The target is a ribbon-helix-helix domain-containing protein from Azospirillaceae.

Target sequence: MRRALDEVKEIDHTVTRNLIVCGHRTSVRIDSMTWKALGNIARGEGMTINEVASHIAAKRQGDISLTAAIRMFVVGYLNWRPSARPRSIPAA

Starting nanobody, numbered sequentially along the chain: QVQLQESGGGLVQAGGSLRLSCAASGSIISKSVMTWYRQAPGKQREWVATMFRKGSIFYASSVEGRFTLSRDNAKNTVYLQMNSLKPEDTAVYYCNLLRKSRHYWGQGTQVTVSS

Predicted structure:
């Protein structure tokens, strides 16, 4: 399985998109891999990317940028375990 | 016009329980992202728990295992069951509804946990 290595190669590519975040138009530049993950999360939750970004913006604390908050959210979401989901041991 | 009304706050001893309610009108909670925040005096508003539209639930680490978020779609109401309360949970608790990239806030309900 070399998929994770392929995803790392895509991290160097950034894409700028305009979002509506909490009612304001905001330009956001992040890597294509994070955009893809954010889109998948939005689809799985039945939301638009604008809605997910608005949630993230309201949730963040301190001085962290929206871009950093989005990346942290994506990582946290992907590591989330539903209460009914069996625990697995990572392969070496 | 979206309106949120929190209730169920009060004074409780450490180790006790409270159930907060947030009744919504003007929008449907099953089509919204529902979040509880809290704010203690002199602190920034802190995220507590979120239920996404399709029912996925996430908790802040400080409350996970003690608080339970649920909803009753027929009553258009979300609940926050708070168990094993600590003095550090003392705050005004705010209900938030997110739909179409807009946030709507209730006026808050005070929770005070005495030691």
């Amino acid at each position: 399985m070399r998929r994770a290595l392929d995803e790392v190669k895509e991290i160097d590519h950034t894409v700028t998109r305009n979002l509506i975040v909490c009612g304001h138009r905001t330009s956001v530049r992040i890597d294509s891999m994070t955009w893809k993950a954010l889109g998948n999360i939005a689809r799985g939750e039945g939301m638009t990317i604008n809605e997910v970004a608005s949630h993230i913006a309201a949730k963040r604390q301190g001085d962290i940028s929206l871009t950093a908050a989005i990346r942290m959210f994506v990582v946290g979401y992907l590591n989330w375990r539903p209460s009914a989901r069996p625990r697995s041991i990572p392969a070496a | 016009q979206v309106q949120l009304q929190e209730s169920g706050g009060g004074l409780v001893q450490a180790g006790g329980s409270l159930r907060l309610s947030c009744a919504a009108s003007g929008s449907i909670i099953s089509k919204s992202v529902m979040t509880w925040y809290r704010q203690a005096p002199g602190k920034q508003r802190e995220w507590v728990a979120t239920m996404f539209r399709k029912g996925s639930i996430f908790y802040a680490s400080s409350v996970e295992g003690r608080f339970t978020l649920s909803r009753d779609n027929a009553k258009n109401t979300v609940y926050l069951q708070m168990n094993s309360l600590k003095p550090e949970d003392t705050a005004v608790y705010y209900c938030n509804l997110l739909r179409k990239s807009r946030h709507y806030w209730g006026q808050g309900t005070q929770v005070t946990v005495s030691s």

Every structure and binding effect described here comes from computational prediction, not from laboratory measurement.

## Mutant 1: positions 52 and 57

In the binder's CDR2, F52 nestles among target E45, M47, H55 and F73, while I57 grazes target W80. How do F52→P and I57→V affect recognition of the target?

Predicted recognition suffers badly compared with the starting design, our first reference, which stays in place. The model finds no reliable docking arrangement. Proline removes a well-surrounded aromatic ring and constrains the backbone, making it the likelier culprit, although the two substitutions are not separated.

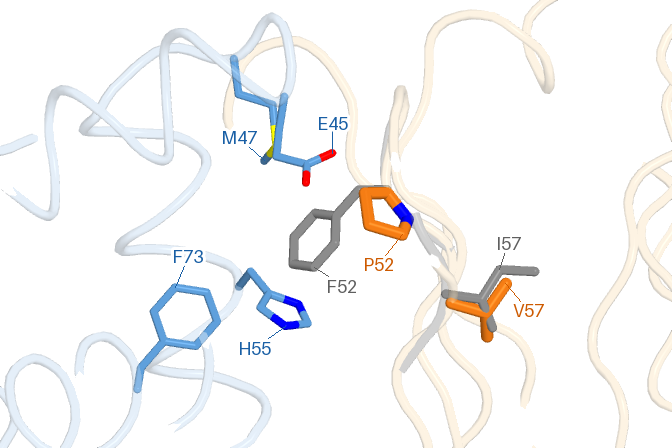
F52→P and I57→V laid onto the reference pose near target E45, M47, H55 and F73, with old side chains gray, new ones orange and target residues blue. Throughout, dashed lines are the polar contacts of just the one model drawn; the text follows the consensus of the predictions, so the two can differ.

## Mutant 2: position 101

S101 in CDR3 forms a backbone-to-backbone hydrogen bond with target G23. How does the S101→T mutant bind compared with the reference?

It is predicted to bind much more tightly and becomes the new reference. T101 rests against target N50 and E51. Threonine keeps the hydroxyl and adds a methyl group, which probably fills space beside the target helix and may steady the loop.

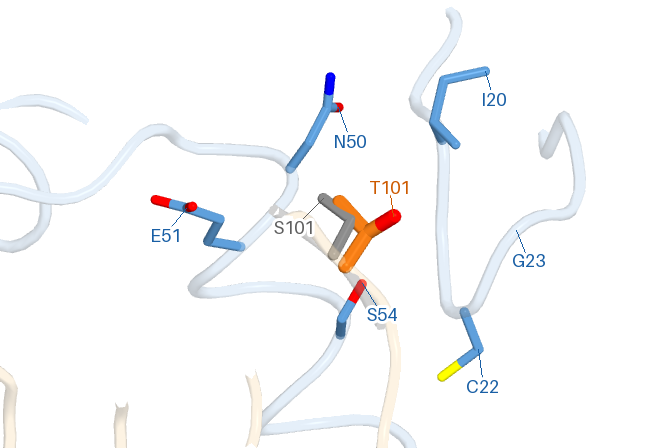
S101→T beside target I20, C22, G23, N50, E51 and S54.

## Mutant 3: position 35

T35 in CDR1 makes only slight contact with target H55. Does T35→F improve binding?

No, predicted binding is far worse, and the substitution is dropped. The mutant cannot be placed on the target with confidence. A light contact need not mean spare room: the bulky ring may crowd H55 or the binder's own neighboring side chains.

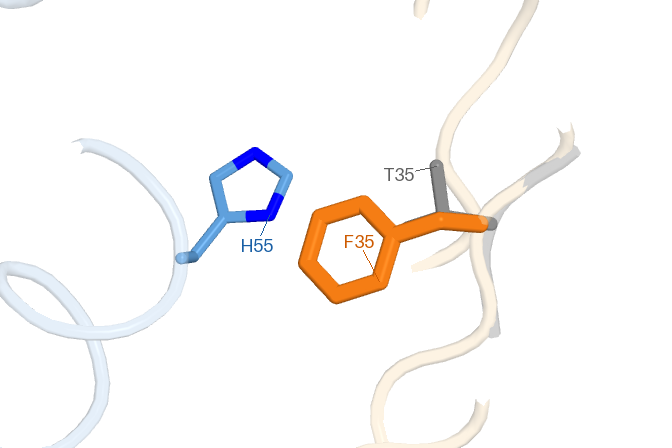
T35→F laid onto the reference pose near target H55.

## Mutant 4: position 103

H103 in CDR3 lies against target C22 and A58 and hydrogen-bonds to the backbone of target S54. Is H103→F predicted to strengthen or weaken binding?

It is predicted to weaken it greatly, so H103 stays. F103 touches all three target residues, and binder Y37 gains a hydrogen bond to the target's A58 backbone. A phenyl ring cannot make histidine's hydrogen bond, however, which suggests that this site needs a polar group as well as a snug fit.

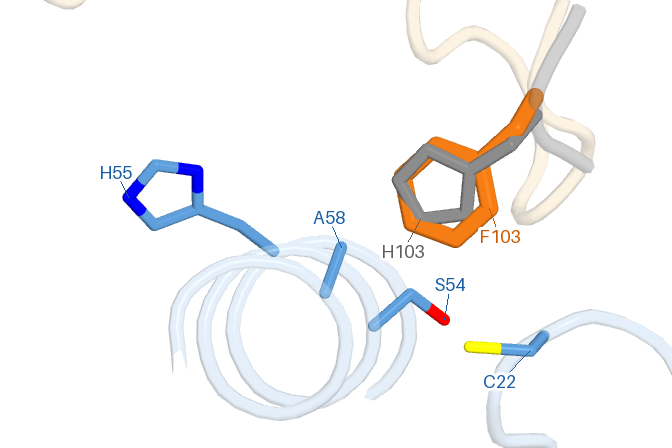
H103→F among target C22, S54, H55 and A58.

## Mutant 5: positions 55 and 56

In CDR2, G55 brushes target I89 and P90, and S56 hydrogen-bonds to target E45. What do G55→F and S56→N do to recognition?

Modelled recognition suffers severely, and neither is kept. N56 still bonds to E45, but F55 finds no lasting partner, the binder shifts, and its framework Y37 loses contact with target K59. The loop may need glycine's backbone freedom or a smaller residue at 56; this pair cannot tell us which.

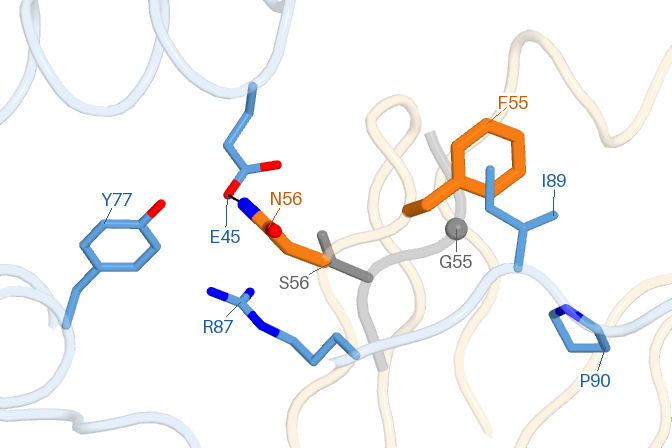
G55→F and S56→N with target E45, Y77, R87, I89 and P90.

## Mutant 6: positions 56 and 98

Binder S56 hydrogen-bonds to target E45, while L98 in CDR3 sits against target S54 and H55. How does the mutant with S56→K and L98→I compare with the reference?

It is expected to bind far more weakly and is set aside. The binder moves, bringing K56 against target W80 and I98 against target M47. New hydrogen bonds form elsewhere, but binder R53 loses its salt bridge to target E51, and framework contacts with target K59 and Q61 are lost. Lysine may be too long for serine's place, though the differently branched isoleucine could also contribute.

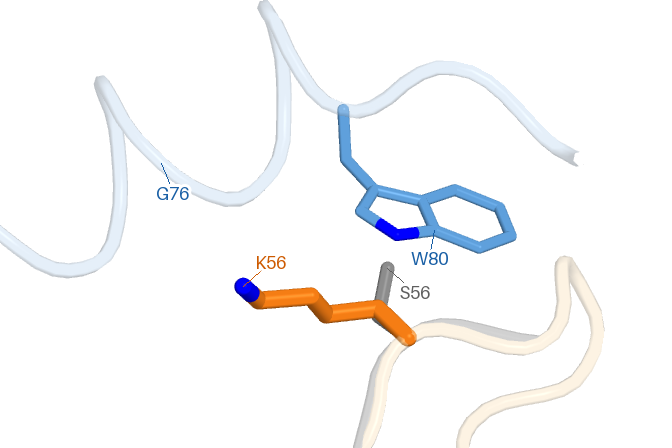
S56→K near target G76 and W80, with the old binder laid onto the new pose.

## Mutant 7: positions 52 and 55

Binder F52 contacts target E45, M47, H55 and F73, and binder G55 skims target I89 and P90. Do F52→Y and G55→T improve binding?

No, computed binding is much worse, and the reference holds. Y52 gains a hydrogen bond to target H55 but loses contact with F73, while T55 just reaches I89. The added hydroxyl may keep the ring from seating fully, although losing glycine could equally be responsible.

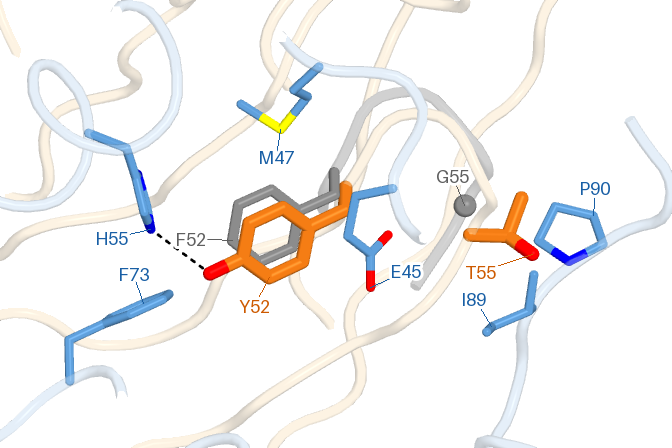
F52→Y and G55→T with target E45, M47, H55, F73, I89 and P90.

## Mutant 8: positions 53 and 57

In the reference's CDR2, R53 forms a salt bridge with target E51 and a hydrogen bond to the target's G46 backbone, while I57 leans on target P90. Are R53→K and I57→L predicted to strengthen or weaken binding?

They are predicted to strengthen it, and both join T101 in the new reference. K53 keeps the salt bridge and lies along target M47, giving up the G46 bond. L57 only grazes target W80, and binder T101 no longer rests on E51. Lysine's slimmer tip may suit the space between M47 and E51, but neither substitution can be credited alone.

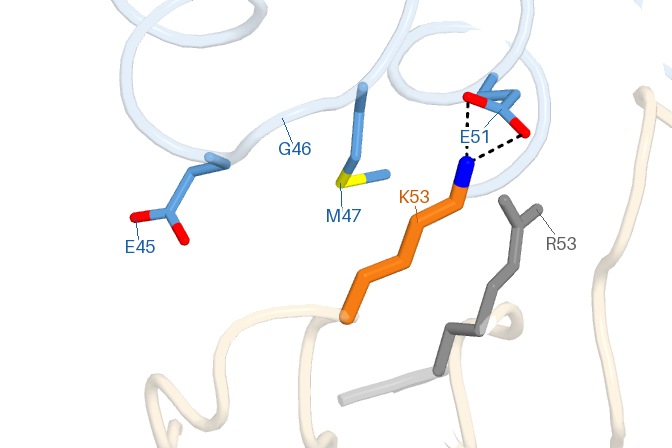
R53→K beside target E45, G46, M47 and E51.

## Mutant 9: positions 54 and 55

Binder K54 hydrogen-bonds to the target's G44 backbone and lies against target E45; binder G55 now has no consistent partner. How is recognition affected by K54→V and G55→Q?

Predicted recognition falls sharply, so both are discarded. No dependable complex emerges. Valine has neither lysine's hydrogen-bonding tip nor its positive charge, which should suit the end of this target helix, and glutamine may strain the loop. Either could account for the loss.

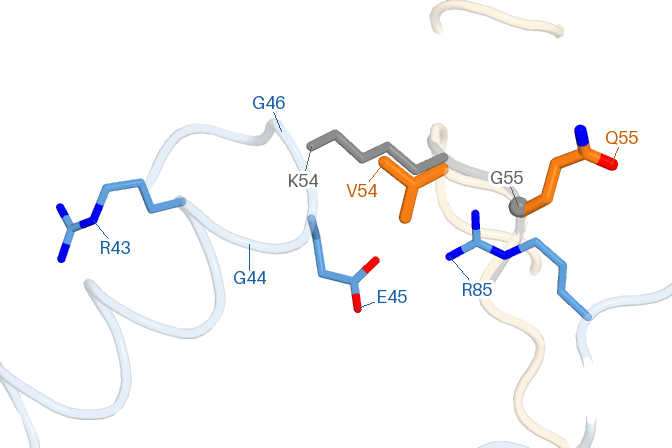
K54→V and G55→Q laid onto the reference pose near target R43, G44, E45, G46 and R85.

## Mutant 10: position 52

Binder F52 still occupies the pocket formed by target E45, M47, H55 and F73. How does the F52→R mutant bind relative to the reference?

It is predicted to bind far more weakly, and F52 stays. The model cannot settle on a binding position. This single substitution shows that the position matters in its own right. Despite the nearby acidic E45, the pocket appears to favor a nonpolar ring over a flexible, charged chain.

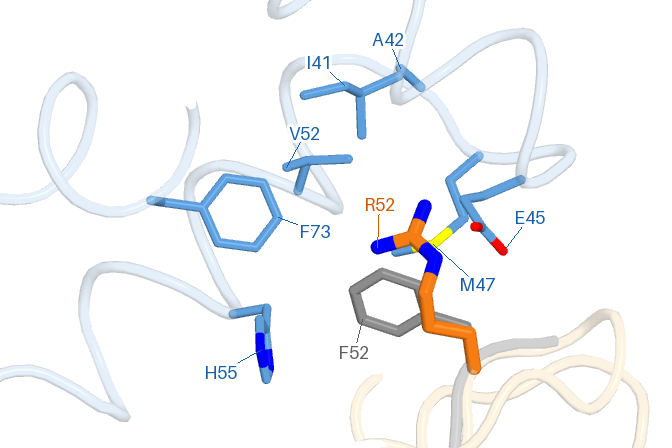
F52→R laid onto the reference pose among target I41, A42, E45, M47, V52, H55 and F73.

## Mutant 11: position 58

F58 in CDR2 rests against target Y77 and W80. Does F58→H improve binding?

No, the predicted effect is roughly neutral, and the reference keeps F58. H58 touches the same two aromatic residues. A flat ring seems to be enough here, even a smaller and more polar one.

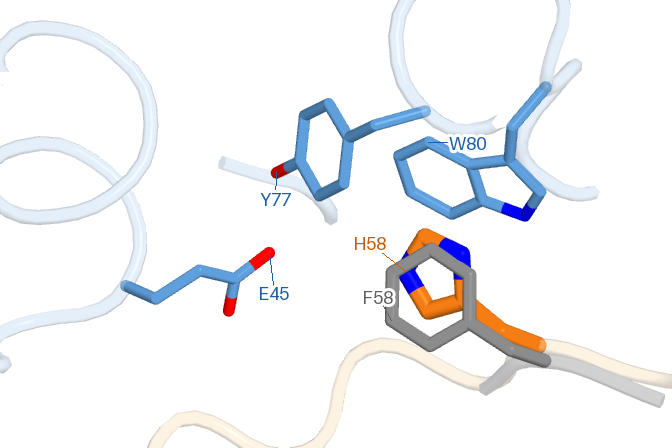
F58→H with target E45, Y77 and W80.

## Mutant 12: position 56

In the current reference, binder S56 hydrogen-bonds to both E45 and R85 of the target. Is S56→E expected to strengthen or weaken binding?

It is expected to weaken it greatly and is not kept. The binder adopts a different pose, with E56 against target Y77 and W80. Glutamate might seem a good partner for R85, but it is longer than serine and would put a negative charge beside E45, which plausibly drives the rearrangement.

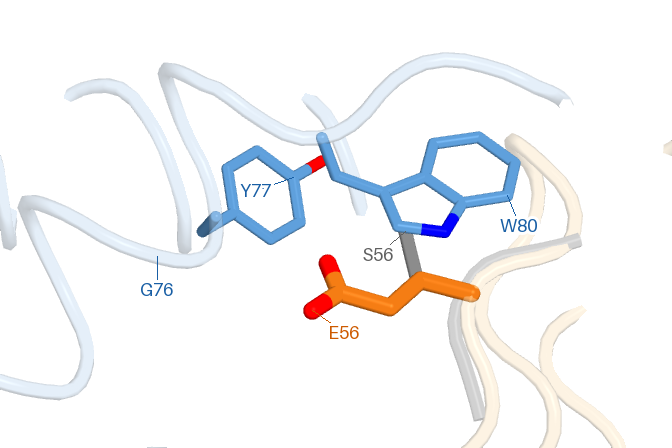
S56→E near target G76, Y77 and W80, with the old binder laid onto the new pose.

## Mutant 13: positions 56 and 100

Binder S56 bonds to target E45 and R85, while K100 in CDR3 has only a glancing contact with target E51. What happens to recognition with S56→T and K100→G?

Modelled recognition looks essentially the same, so the reference is unchanged. T56 keeps the E45 hydrogen bond and touches target W80, though it lacks the bond to R85. G100 still brushes E51. Unless the two effects cancel, a small hydroxyl-bearing residue suffices at 56 and the lysine at 100 adds little.

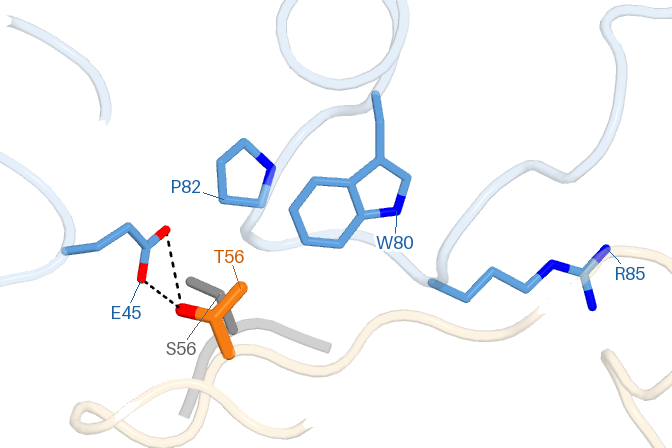
S56→T with target E45, W80, P82 and R85.

## Mutant 14: positions 52 and 58

Binder F52 sits among target E45, M47, H55 and F73, and binder F58 meets target Y77 and W80. How does the mutant with F52→K and F58→V bind compared with the reference?

Its computed binding is far weaker, and both phenylalanines stay. No trustworthy docked structure is found. Losing two aromatic contacts at once is the likely cause. Since arginine alone at 52 gives a similar result, lysine might be enough to explain this one, leaving the effect of valine at 58 unknown.

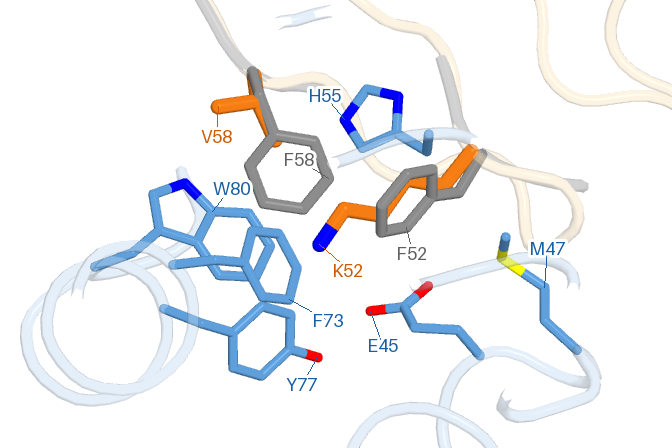
F52→K and F58→V laid onto the reference pose near target E45, M47, H55, F73, Y77 and W80.

## Mutant 15: position 103

Binder H103 contacts target C22 and A58 and hydrogen-bonds to the target's S54 backbone. Does H103→T improve binding?

No, it makes predicted binding worse and is dropped. T103 loses the hydrogen bond and hardly reaches C22 and A58. In the framework, Y37 loses contact with target A58, and Q44 loses its bond to the target's G62 backbone. Threonine is polar but short, and phenylalanine is large but nonpolar, so histidine probably suits the site by combining reach with hydrogen bonding.

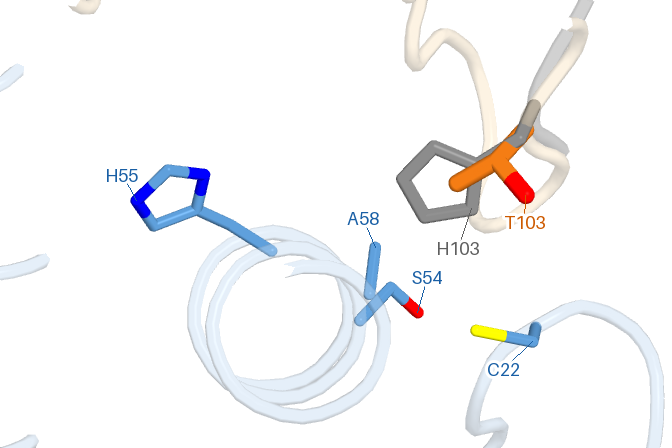
H103→T among target C22, S54, H55 and A58.

## Mutant 16: positions 55 and 101

Binder G55 makes no regular target contact. Binder T101 now rests on target I20 and N50 and forms backbone hydrogen bonds with target C22 and G23. Are G55→R and T101→S predicted to strengthen or weaken binding?

They are predicted to weaken it greatly, and neither is retained. R55 finds no stable partner. S101 keeps the backbone bonds and adds a hydrogen bond to I20's backbone, but loses N50. This agrees with the earlier advantage of threonine's methyl group, although replacing glycine may add to the cost.

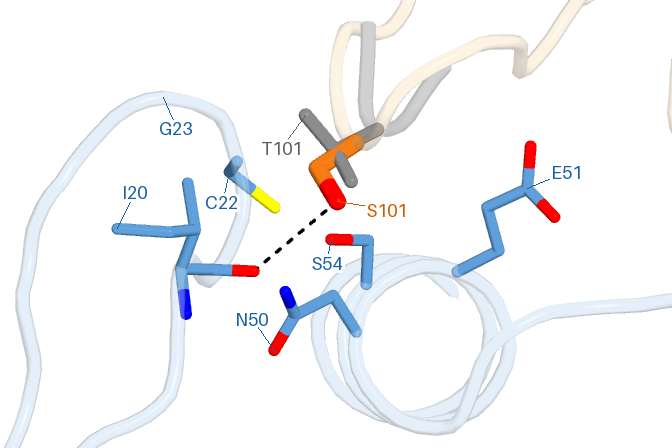
T101→S beside target I20, C22, G23, N50, E51 and S54.

## Mutant 17: positions 55 and 57

Binder G55 has no persistent partner, and binder L57 lightly touches target W80. How do G55→K and L57→I affect recognition?

Predicted recognition suffers, and the reference stands. K55 gains no lasting contact, and I57 grazes W80 much as leucine does, so the contacts do not explain the decline. Every mutant that replaces G55 fares worse, hinting at a role in loop shape, but each also carries a second substitution.

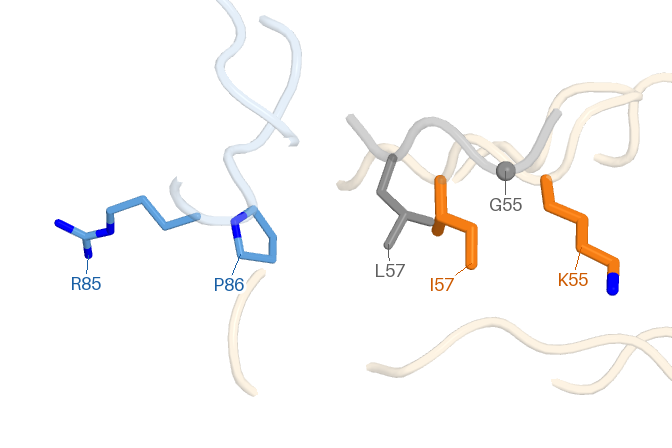
G55→K and L57→I near target R85 and P86.

## What the target wants

The best design carries R53→K, I57→L and S101→T. Its interface is modelled with confidence, and it is predicted to bind far better than the starting nanobody.

Final sequence: QVQLQESGGGLVQAGGSLRLSCAASGSIISKSVMTWYRQAPGKQREWVATMFKKGSLFYASSVEGRFTLSRDNAKNTVYLQMNSLKPEDTAVYYCNLLRKTRHYWGQGTQVTVSS

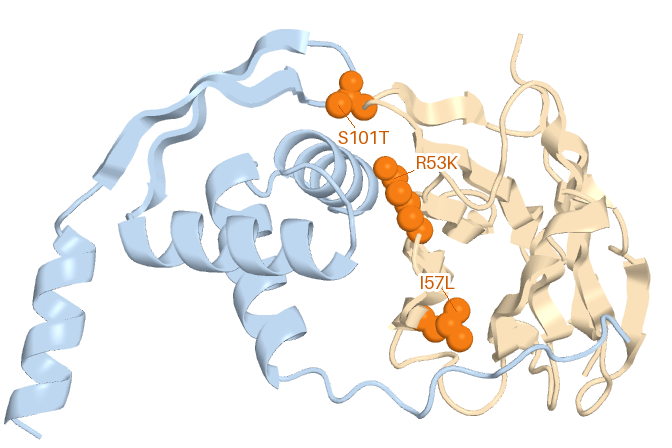
The whole final complex, with the target pale blue, the binder pale orange and the side chains that differ from the start shown as orange spheres.

In CDR2, the predictions favor phenylalanine at 52, filling the pocket of target E45, M47, H55 and F73. They favor a small hydroxyl-bearing residue at 56 for target E45, and a flat ring at 58, phenylalanine or histidine, against target Y77 and W80. The best design also has a positive charge at 53 for target E51, lysine at 54 for the target's G44 backbone, glycine at 55 and leucine at 57, though none of these is tested alone.

In CDR3, the predictions favor threonine at 101, against target I20 and N50, and histidine at 103, which touches target C22 and A58 while bonding to the target's S54 backbone. Position 100 appears tolerant. Binder L98 meets target S54 and H55, while V33 and T50 touch target M47 and H55, respectively. Framework residues Y37, Q44, R45 and W47 hold target A58, K59, Q61 and G62, and several weaker mutants lose some of these contacts.

The predictions argue against charge at binder position 52, a bulky ring at 35, long or charged side chains at 56, and replacements at 103 that give up the hydrogen bond. More tentatively, they discourage any replacement of the binder's G55.